The target was a PRC barrel domain-containing protein of the ribosome maturation factor RimM family, from a Cloacimonadota bacterium: MQFSDLIGIGKLGGKEADGFYPVLVKSDYRPILLNIRDVYLIFNSDRVFFVTISEIEETGRKLRIKFAEDGIDEERQKHREVKIAIPKQESSKSLPESVIGFTAFFEGRNLGKITGFFHNNAQYVLEITDTQDEEILIPWVEHYIGKIDSDKEELTLLNMNELLDIQ

The starting design was a minibinder of 73 residues: SSEEIVEELIEEMEREGKEAVANGTPFDPKPIKRKLNRVQDGSLSIDRVVELFKALKKIEIEYDFEILQKLRR

Co-folded model of the target and the binder:
Amino acid sequence: MQFSDLIGIGKLGGKEADGFYPVLVKSDYRPILLNIRDVYLIFNSDRVFFVTISEIEETGRKLRIKFAEDGIDEERQKHREVKIAIPKQESSKSLPESVIGFTAFFEGRNLGKITGFFHNNAQYVLEITDTQDEEILIPWVEHYIGKIDSDKEELTLLNMNELLDIQ
Amino acid sequence: SSEEIVEELIEEMEREGKEAVANGTPFDPKPIKRKLNRVQDGSLSIDRVVELFKALKKIEIEYDFEILQKLRR
Repeated sequence: MQFSDLIGIGKLGGKEADGFYPVLVKSDYRPILLNIRDVYLIFNSDRVFFVTISEIEETGRKLRIKFAEDGIDEERQKHREVKIAIPKQESSKSLPESVIGFTAFFEGRNLGKITGFFHNNAQYVLEITDTQDEEILIPWVEHYIGKIDSDKEELTLLNMNELLDIQ
Repeated sequence: SSEEIVEELIEEMEREGKEAVANGTPFDPKPIKRKLNRVQDGSLSIDRVVELFKALKKIEIEYDFEILQKLRR
């Protein structure tokens, strides 16, 4: 894809009467799409929308999505193809259960163990229990989640000063 | 100019994020997304538009996380 940081993961179909859009998603990206809130829509000219998934409906292998933003159908009707894309750095991200039990580090500092996760209607959130049994919550997104070392059972965190300094 | 519009939208994103934290309400990025979708008239490159959306997403994550930490459950 010619847009520098995006990768196409599927195609958007025509809007249905209930406001949902059928989507065709490459099988490798279906789990990712089910767990993210935002996608890019690439209209086969040089136009790109950034849109919010407000509802997602899974019926067998069929997938349908409703978006929160207006103007999508009007723009879609002007084009023969609408691609769904995500940032390339998100295309290979593993699910958070793979890091349960890992030790989390920030700038070499041990913040504690990853004891669980949950989904907060926007994204997955990791639960870290520090050495004083206090809980730290970290969104499972590439901005905060760096290197995962499965051999050492270690997770490197990024950009934590912005969040830990907010009181 | 298109660059001025970009800068104003980034400043608006930051102001709305700070206001959401001050009010204890979730940051809502949707009005800014609608503005960015609508202002694409060919004067901004697609890569620049994507950079703006990445900046918006970073702001949303940062302030949503801050509110979540205050709730602590």

The binder's second helix lay against the target's strand residues F49 to T52 and an acidic loop bearing E69 and D70. Its long third helix ran from the target's F3 and V48, past Y40, F50 and the charged pair R37 and D38, to a nonpolar patch around L137, P139 and L163. All structures and outcomes described here were computed, not measured. Each step edited the running best, which was at first the starting design.

Step 1 made the edit K57R in the third helix, and the complex was predicted to be looser than with the running best. The lysine had formed a salt bridge with the target's D38 and rested on its F50. Arginine kept both interactions but brought its charge near the target's R37, a repulsion that may explain the loss.

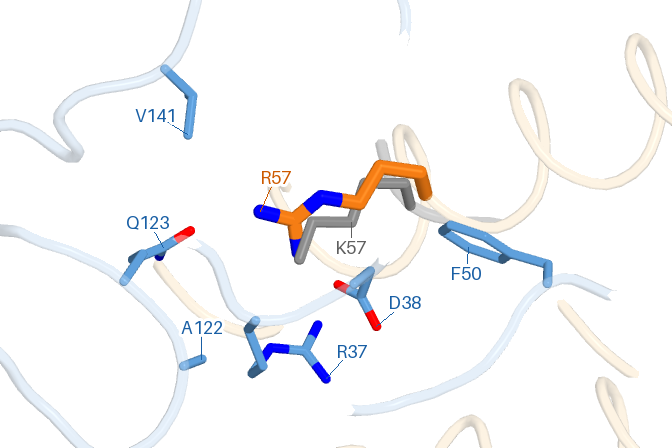
Binder edit K57R near target R37, D38 and F50, with the old side chain gray, the new one orange and target residues blue. Here and below, any dashes link polar atoms that lie close in one sampled model; the discussion ignores those that don't recur across predictions.

In step 2, the E60V change in the same helix decreased the binder's predicted affinity. The glutamate had paired with the target's R37 while lying close to the like charge of D38. The valine variant could not be placed on the target with confidence, so its contacts offered no explanation.

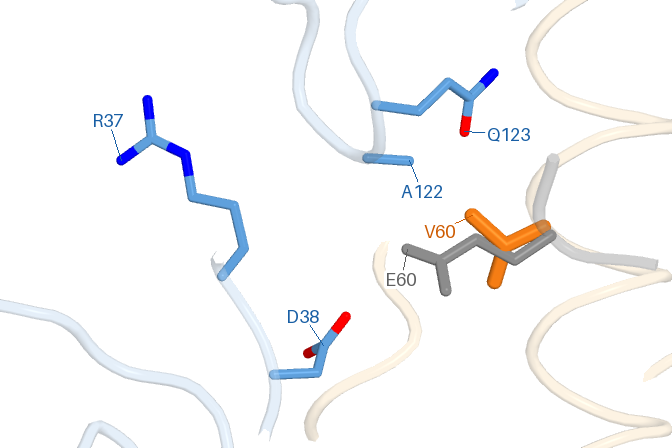
Binder edit E60V beside target R37 and D38.

The binder of step 3, bearing R38K, E60D and F65Y, underperformed the running best in the prediction. R38, in the second helix, had formed a salt bridge with target D70, and E60 another with target R37, while F65, in the third helix, had covered the target's L137 to P139 and L163. Although each edit was chemically conservative, no reliable pose emerged, and none could be singled out.

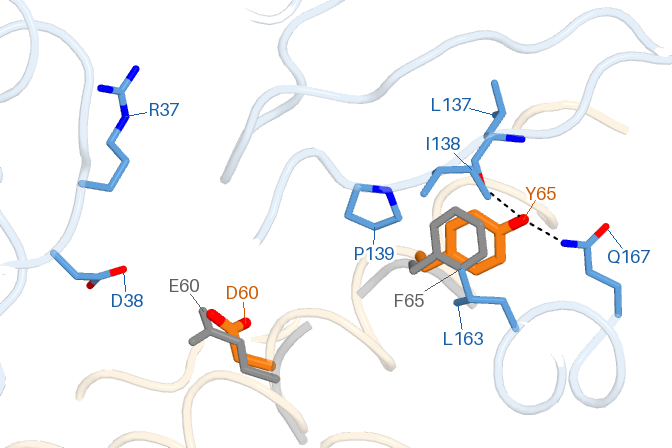
Binder edits F65Y and E60D, with target R37, D38, L137, P139 and L163.

With I46L and V50I, early in the third helix, the complex of step 4 was likely no different from the running best. Leucine 46 stayed against the target's F3 and D46 and exchanged V48 for S45 and R47. Isoleucine 50 kept the target's L6, left Y40 and reached F3 and V48. This corner seemed to tolerate a reshuffling of similar aliphatic groups.

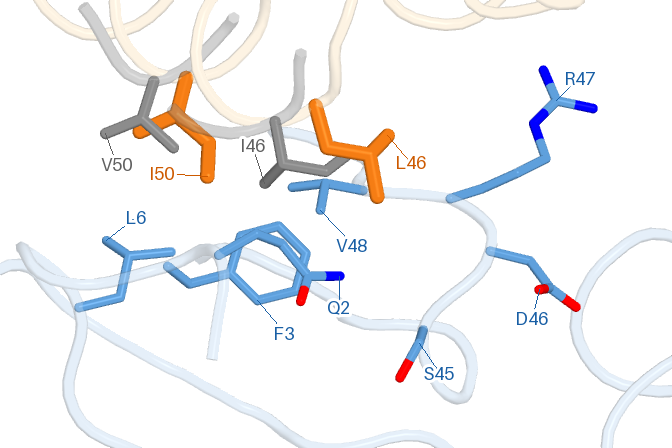
Binder edits I46L and V50I among target F3, L6, D46 and V48.

In step 5, V50M and E60T together left the predicted affinity about the same. Methionine touched the target's L6 and Y40, as valine had. Threonine gave up the salt bridge to target R37, along with the nearness to D38, and the binder's K57 switched from target D38 to E90. The bridge from position 60 thus appeared dispensable, and its loss alone was unlikely to explain step 2.

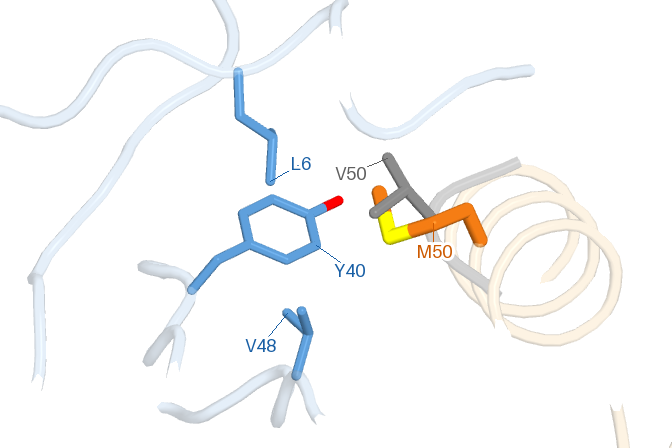
Binder edit V50M with target L6, Y40 and V48.

The binder bearing F65T, in step 6, was predicted to outperform the running best, and took its place. Of the nonpolar surface the ring had covered, threonine kept only the target's P139, but it added a hydrogen bond to Q123. The binder's K57 also gained one to the backbone of target A122. A small polar side chain may have suited the rim of this patch and let the helix settle more comfortably.

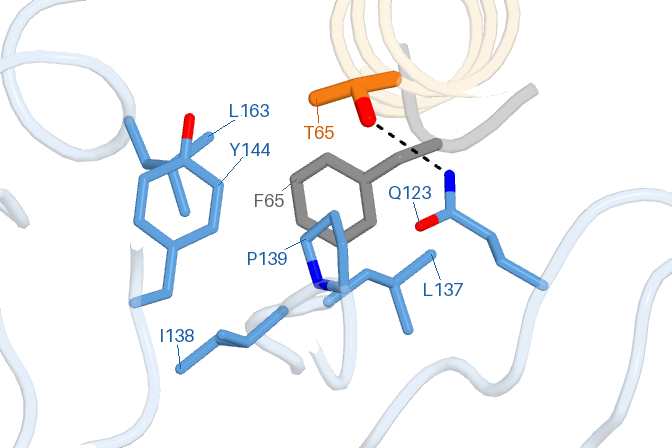
Binder edit F65T with target Q123, L137, P139 and L163.

Step 7 combined K30V and R34E in the second helix with V50L, and the modelled complex was tighter than with the running best. Valine 30 lay on the target's A68 and E69, where lysine had touched T52 and A68. Glutamate 34 hydrogen-bonded to the backbone of target D70, despite the neighboring like charge, where arginine had bonded to that of A68. Leucine 50 retained the target's L6 and Y40 and extended to M1, Q2, F3 and V48. That broader packing was a plausible source of the gain, though no edit was isolated. All three were carried forward.

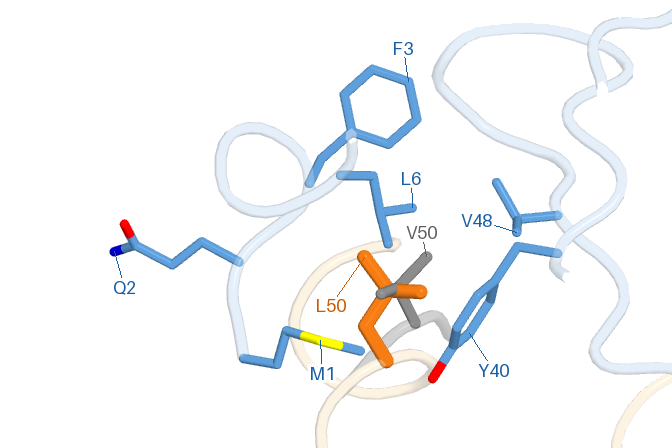
Binder edit V50L among target M1, Q2, F3, L6, Y40 and V48.

In step 8, D47N in the third helix and R72F in the terminal loop did not appreciably alter the computed affinity. Asparagine preserved the aspartate's hydrogen bond to the backbone of target F3. Phenylalanine lost the salt bridge to target E135 but stayed on L137 and reached Q167, perhaps an even trade at the edge of the site.

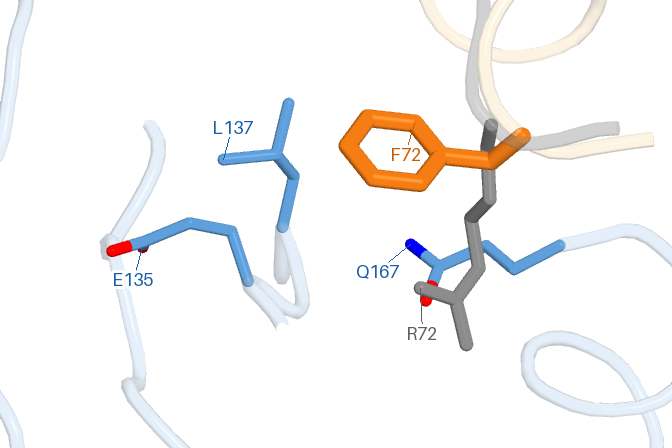
Binder edit R72F near target E135, L137 and Q167, with the old binder superposed on the new pose.

The binder of step 9, bearing I46V and E60P, fell far below the running best in the prediction. Isoleucine 46 had touched the target's F3, D46 and V48, and valine kept only F3. Proline 60 abandoned target R37 for H143, and the whole pose shifted. Proline lacks the amide hydrogen that a helix needs, so distortion of the third helix was a reasonable suspect, although the shorter valine may have contributed.

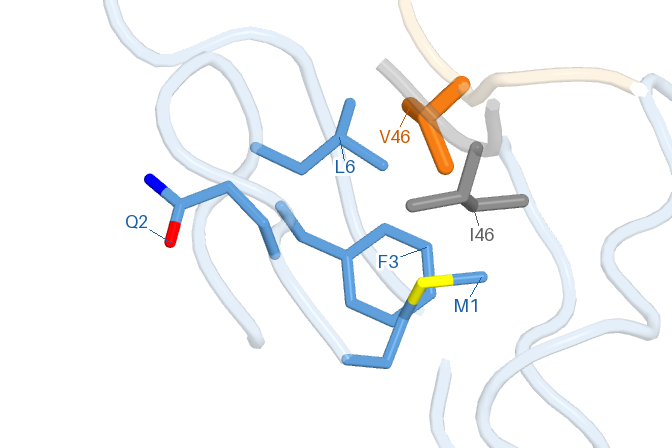
Binder edit I46V near target M1, Q2, F3 and L6, with the old binder superposed on the new pose.

With V30Y and K57N, in step 10, the complex was predicted to be much looser. Tyrosine 30 remained on the target's A68 but exchanged E69 for T52. Asparagine 57 still touched target F50 but lost the salt bridge to D38. Either the added bulk or the missing charge could have been responsible.

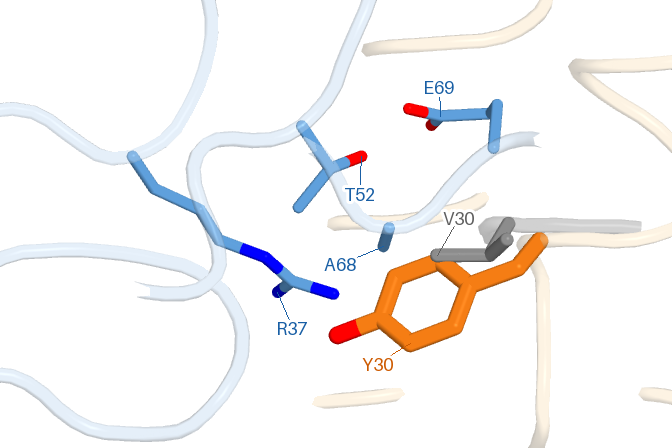
Binder edit V30Y with target T52, A68 and E69.

In step 11, D47N, L68T and R72E made little difference to the expected affinity. Asparagine 47 reproduced the aspartate's contacts. Late in the third helix, threonine 68 kept the target's F118 and traded V125 for L137. Glutamate 72 remained on target L137 without the bridge to E135, which again appeared expendable.

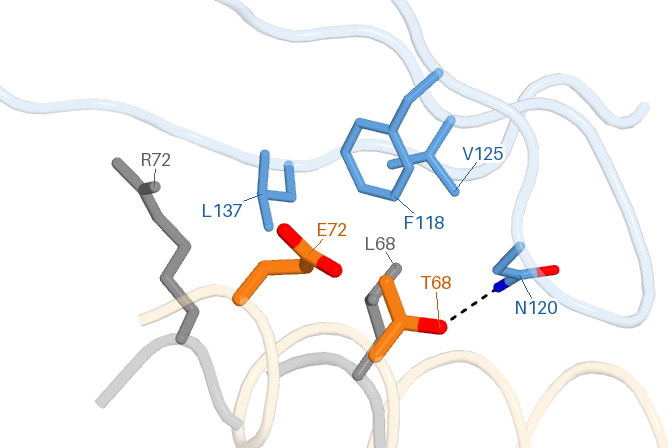
Binder edits R72E and L68T near target F118, V125 and L137, with the old binder superposed on the new pose.

The binder bearing R38K and D64N, in step 12, outperformed the running best in the calculation, and both edits were kept. By then R38 had no persistent target partner, and lysine found none. In the third helix, D64 had only grazed the target's A122 and Q123, whereas asparagine packed against A122. A neutral amide may be easier than a carboxylate to bring against that loop, but the contact changes were too small to settle the cause.

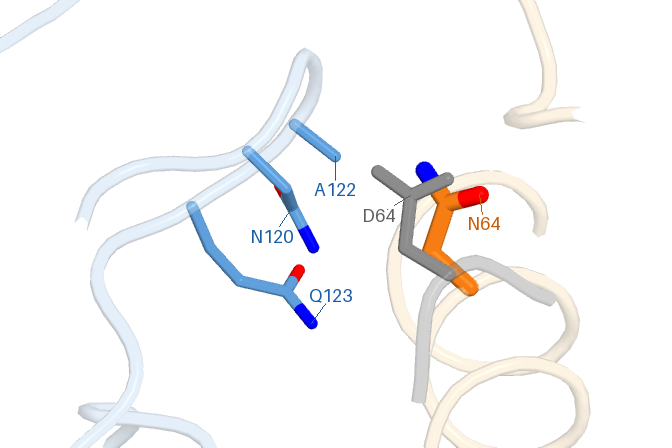
Binder edit D64N beside target N120, A122 and Q123.

With D47E, the complex of step 13 was likely no different from the running best. The aspartate now merely brushed the target's M1, as did the glutamate, so the longer side chain had little to act on.

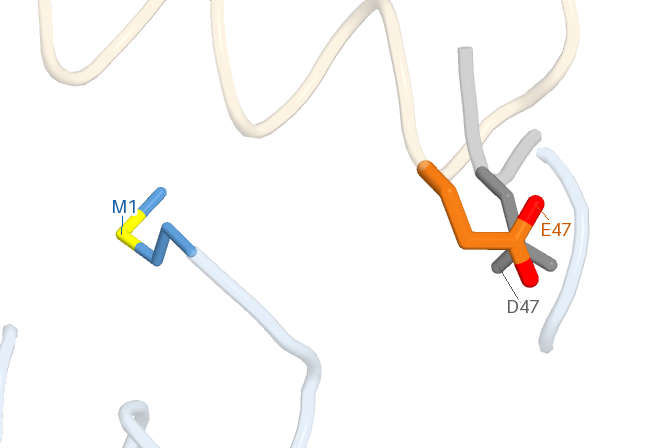
Binder edit D47E near target M1.

In step 14, Q40R, I46A and F53M sharply decreased the predicted affinity. In the loop between the second and third helices, Q40 had hydrogen-bonded to the backbone of target V48. Arginine lost that bond and, while pairing with target E75, approached the positive R47 and K78. Alanine 46 withdrew from the target's R47 and V48 but touched F3. Midway along the interface, methionine 53 met the same target residues as phenylalanine, Y40 and V48 to F50, though without a ring to lay against them. Any of the three could have been costly.

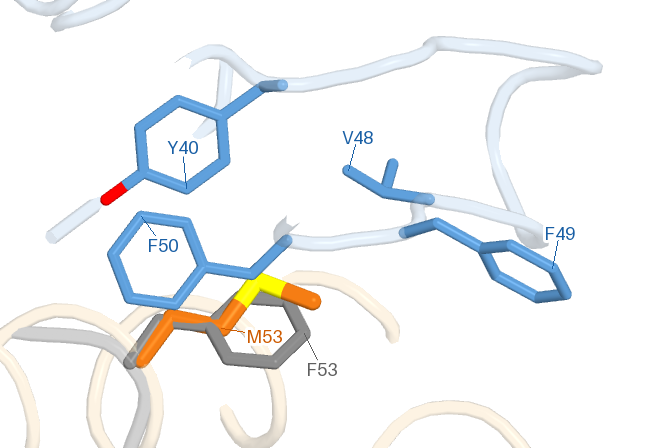
Binder edit F53M with target Y40, V48, F49 and F50.

The binder of step 15, bearing D41G and I67L, was predicted to outperform the running best and replaced it. Glycine, in the connecting loop, gave up a salt bridge to target R47, while position 67 in the third helix made no lasting target contact before or after. Elsewhere, the binder's F53 reached target M1, its T65 touched L163, and its Q69 hydrogen-bonded to the backbone of L137. The benefit was presumably indirect, perhaps through a more accommodating loop or altered packing within the binder.

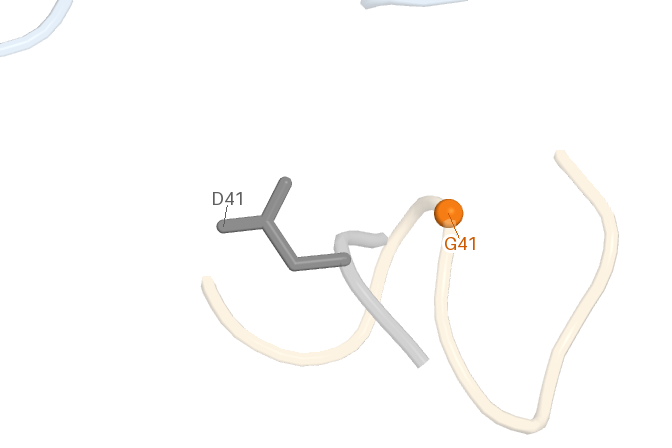
Binder edit D41G, with the old binder superposed on the new pose and no target residue near enough to be shown.

With E34F, I46H and N64Y, the modelled complex of step 16 was far looser than with the running best. Phenylalanine 34 touched target D70 but lost the hydrogen bond to its backbone and the contact with E69. Histidine 46 left the target's D46 and V48 for F3, and tyrosine 64 rested on A122. The binder's L50 and F53 both lost target M1, suggesting that the new rings had disturbed the fit, though their separate effects were unknown.

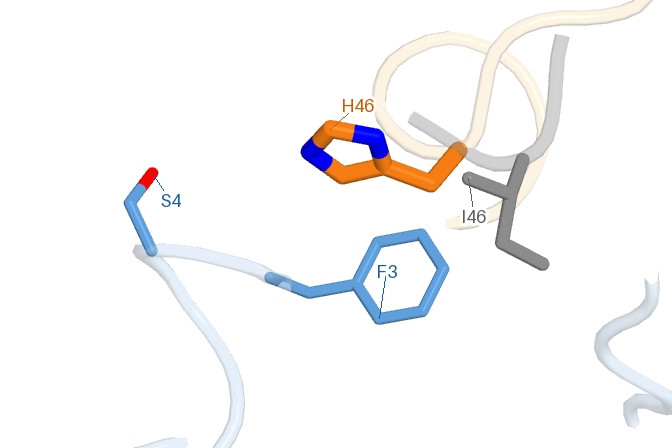
Binder edit I46H near target F3 and S4, with the old binder superposed on the new pose.

In step 17, V30Y and F53M greatly reduced the computed affinity. Tyrosine kept the target's A68 and E69 and even added a hydrogen bond to the A68 backbone, while methionine lost the target's M1 and V48. Each edit had already appeared in a much poorer design, which cast suspicion on both without isolating either.

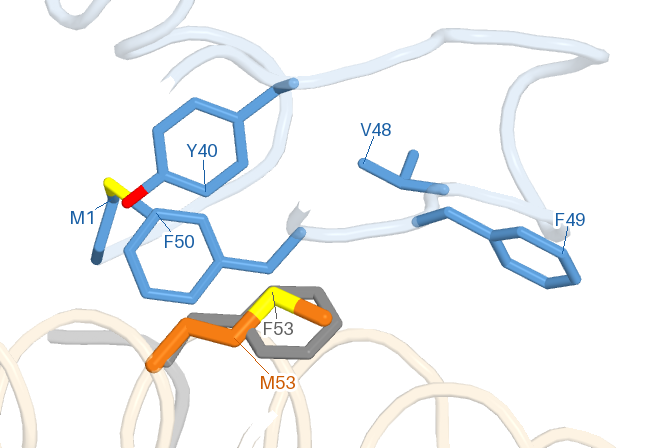
Binder edit F53M with target M1, Y40, V48, F49 and F50.

The binder of step 18, bearing K33W, E34Y and N37F in the second helix, was predicted to underperform the running best by a wide margin. K33 had formed a salt bridge with target D38 and a hydrogen bond with T52, while E34 and N37 had bonded to the backbone of target D70 and F50, respectively. The aromatic variant yielded no trustworthy pose. Large rings were probably poor substitutes for this set of directional polar interactions.

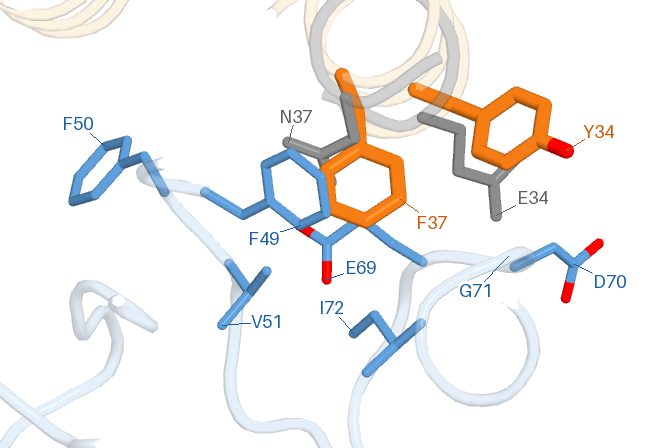
Binder edits N37F and E34Y near target F49, F50, E69 and D70.

The best design overall came from step 15 and carried K30V, R34E, R38K, D41G, V50L, D64N, F65T and I67L. It was predicted to bind far better than the starting design, with a confidently modelled interface. Its sequence was: SSEEIVEELIEEMEREGKEAVANGTPFDPVPIKEKLNKVQGGSLSIDRVLELFKALKKIEIEYNTELLQKLRR

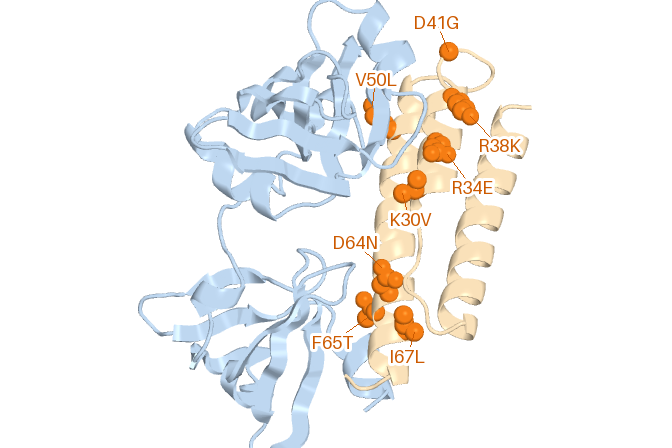
The final complex, with the target pale blue, the binder pale orange and side chains that differ from the start as orange spheres.

For this target, the predictions favored a nonpolar center with polar anchors beside it, although much of the evidence came from grouped edits. The center was the binder's F53 on the target's Y40 and V48 to F50, supported by medium aliphatic side chains at binder positions 46 and 50, with leucine at 50 reaching the target's N-terminus. The anchors were the binder's K33 against target D38 and T52, its E34, N37 and Q40 bonding to target backbone, and a lysine at 57 within reach of target D38 or E90. The clearest single lesson was threonine in preference to phenylalanine at binder position 65, beside target P139. Valine at 30, glycine at 41 and asparagine at 64 accompanied gains, whereas binder positions 47 and 72 were permissive.

The predictions disfavored arginine at binder position 57 and valine at 60. They also argued, less directly, against proline within the third helix, aromatic rings along the contact face of the second, arginine at 40, small or polar residues at 46, and loss of the ring at 53. Salt bridges from binder positions 41, 60 and 72 could be given up without a net predicted cost, so good fit appeared to matter more than pairing every available charge.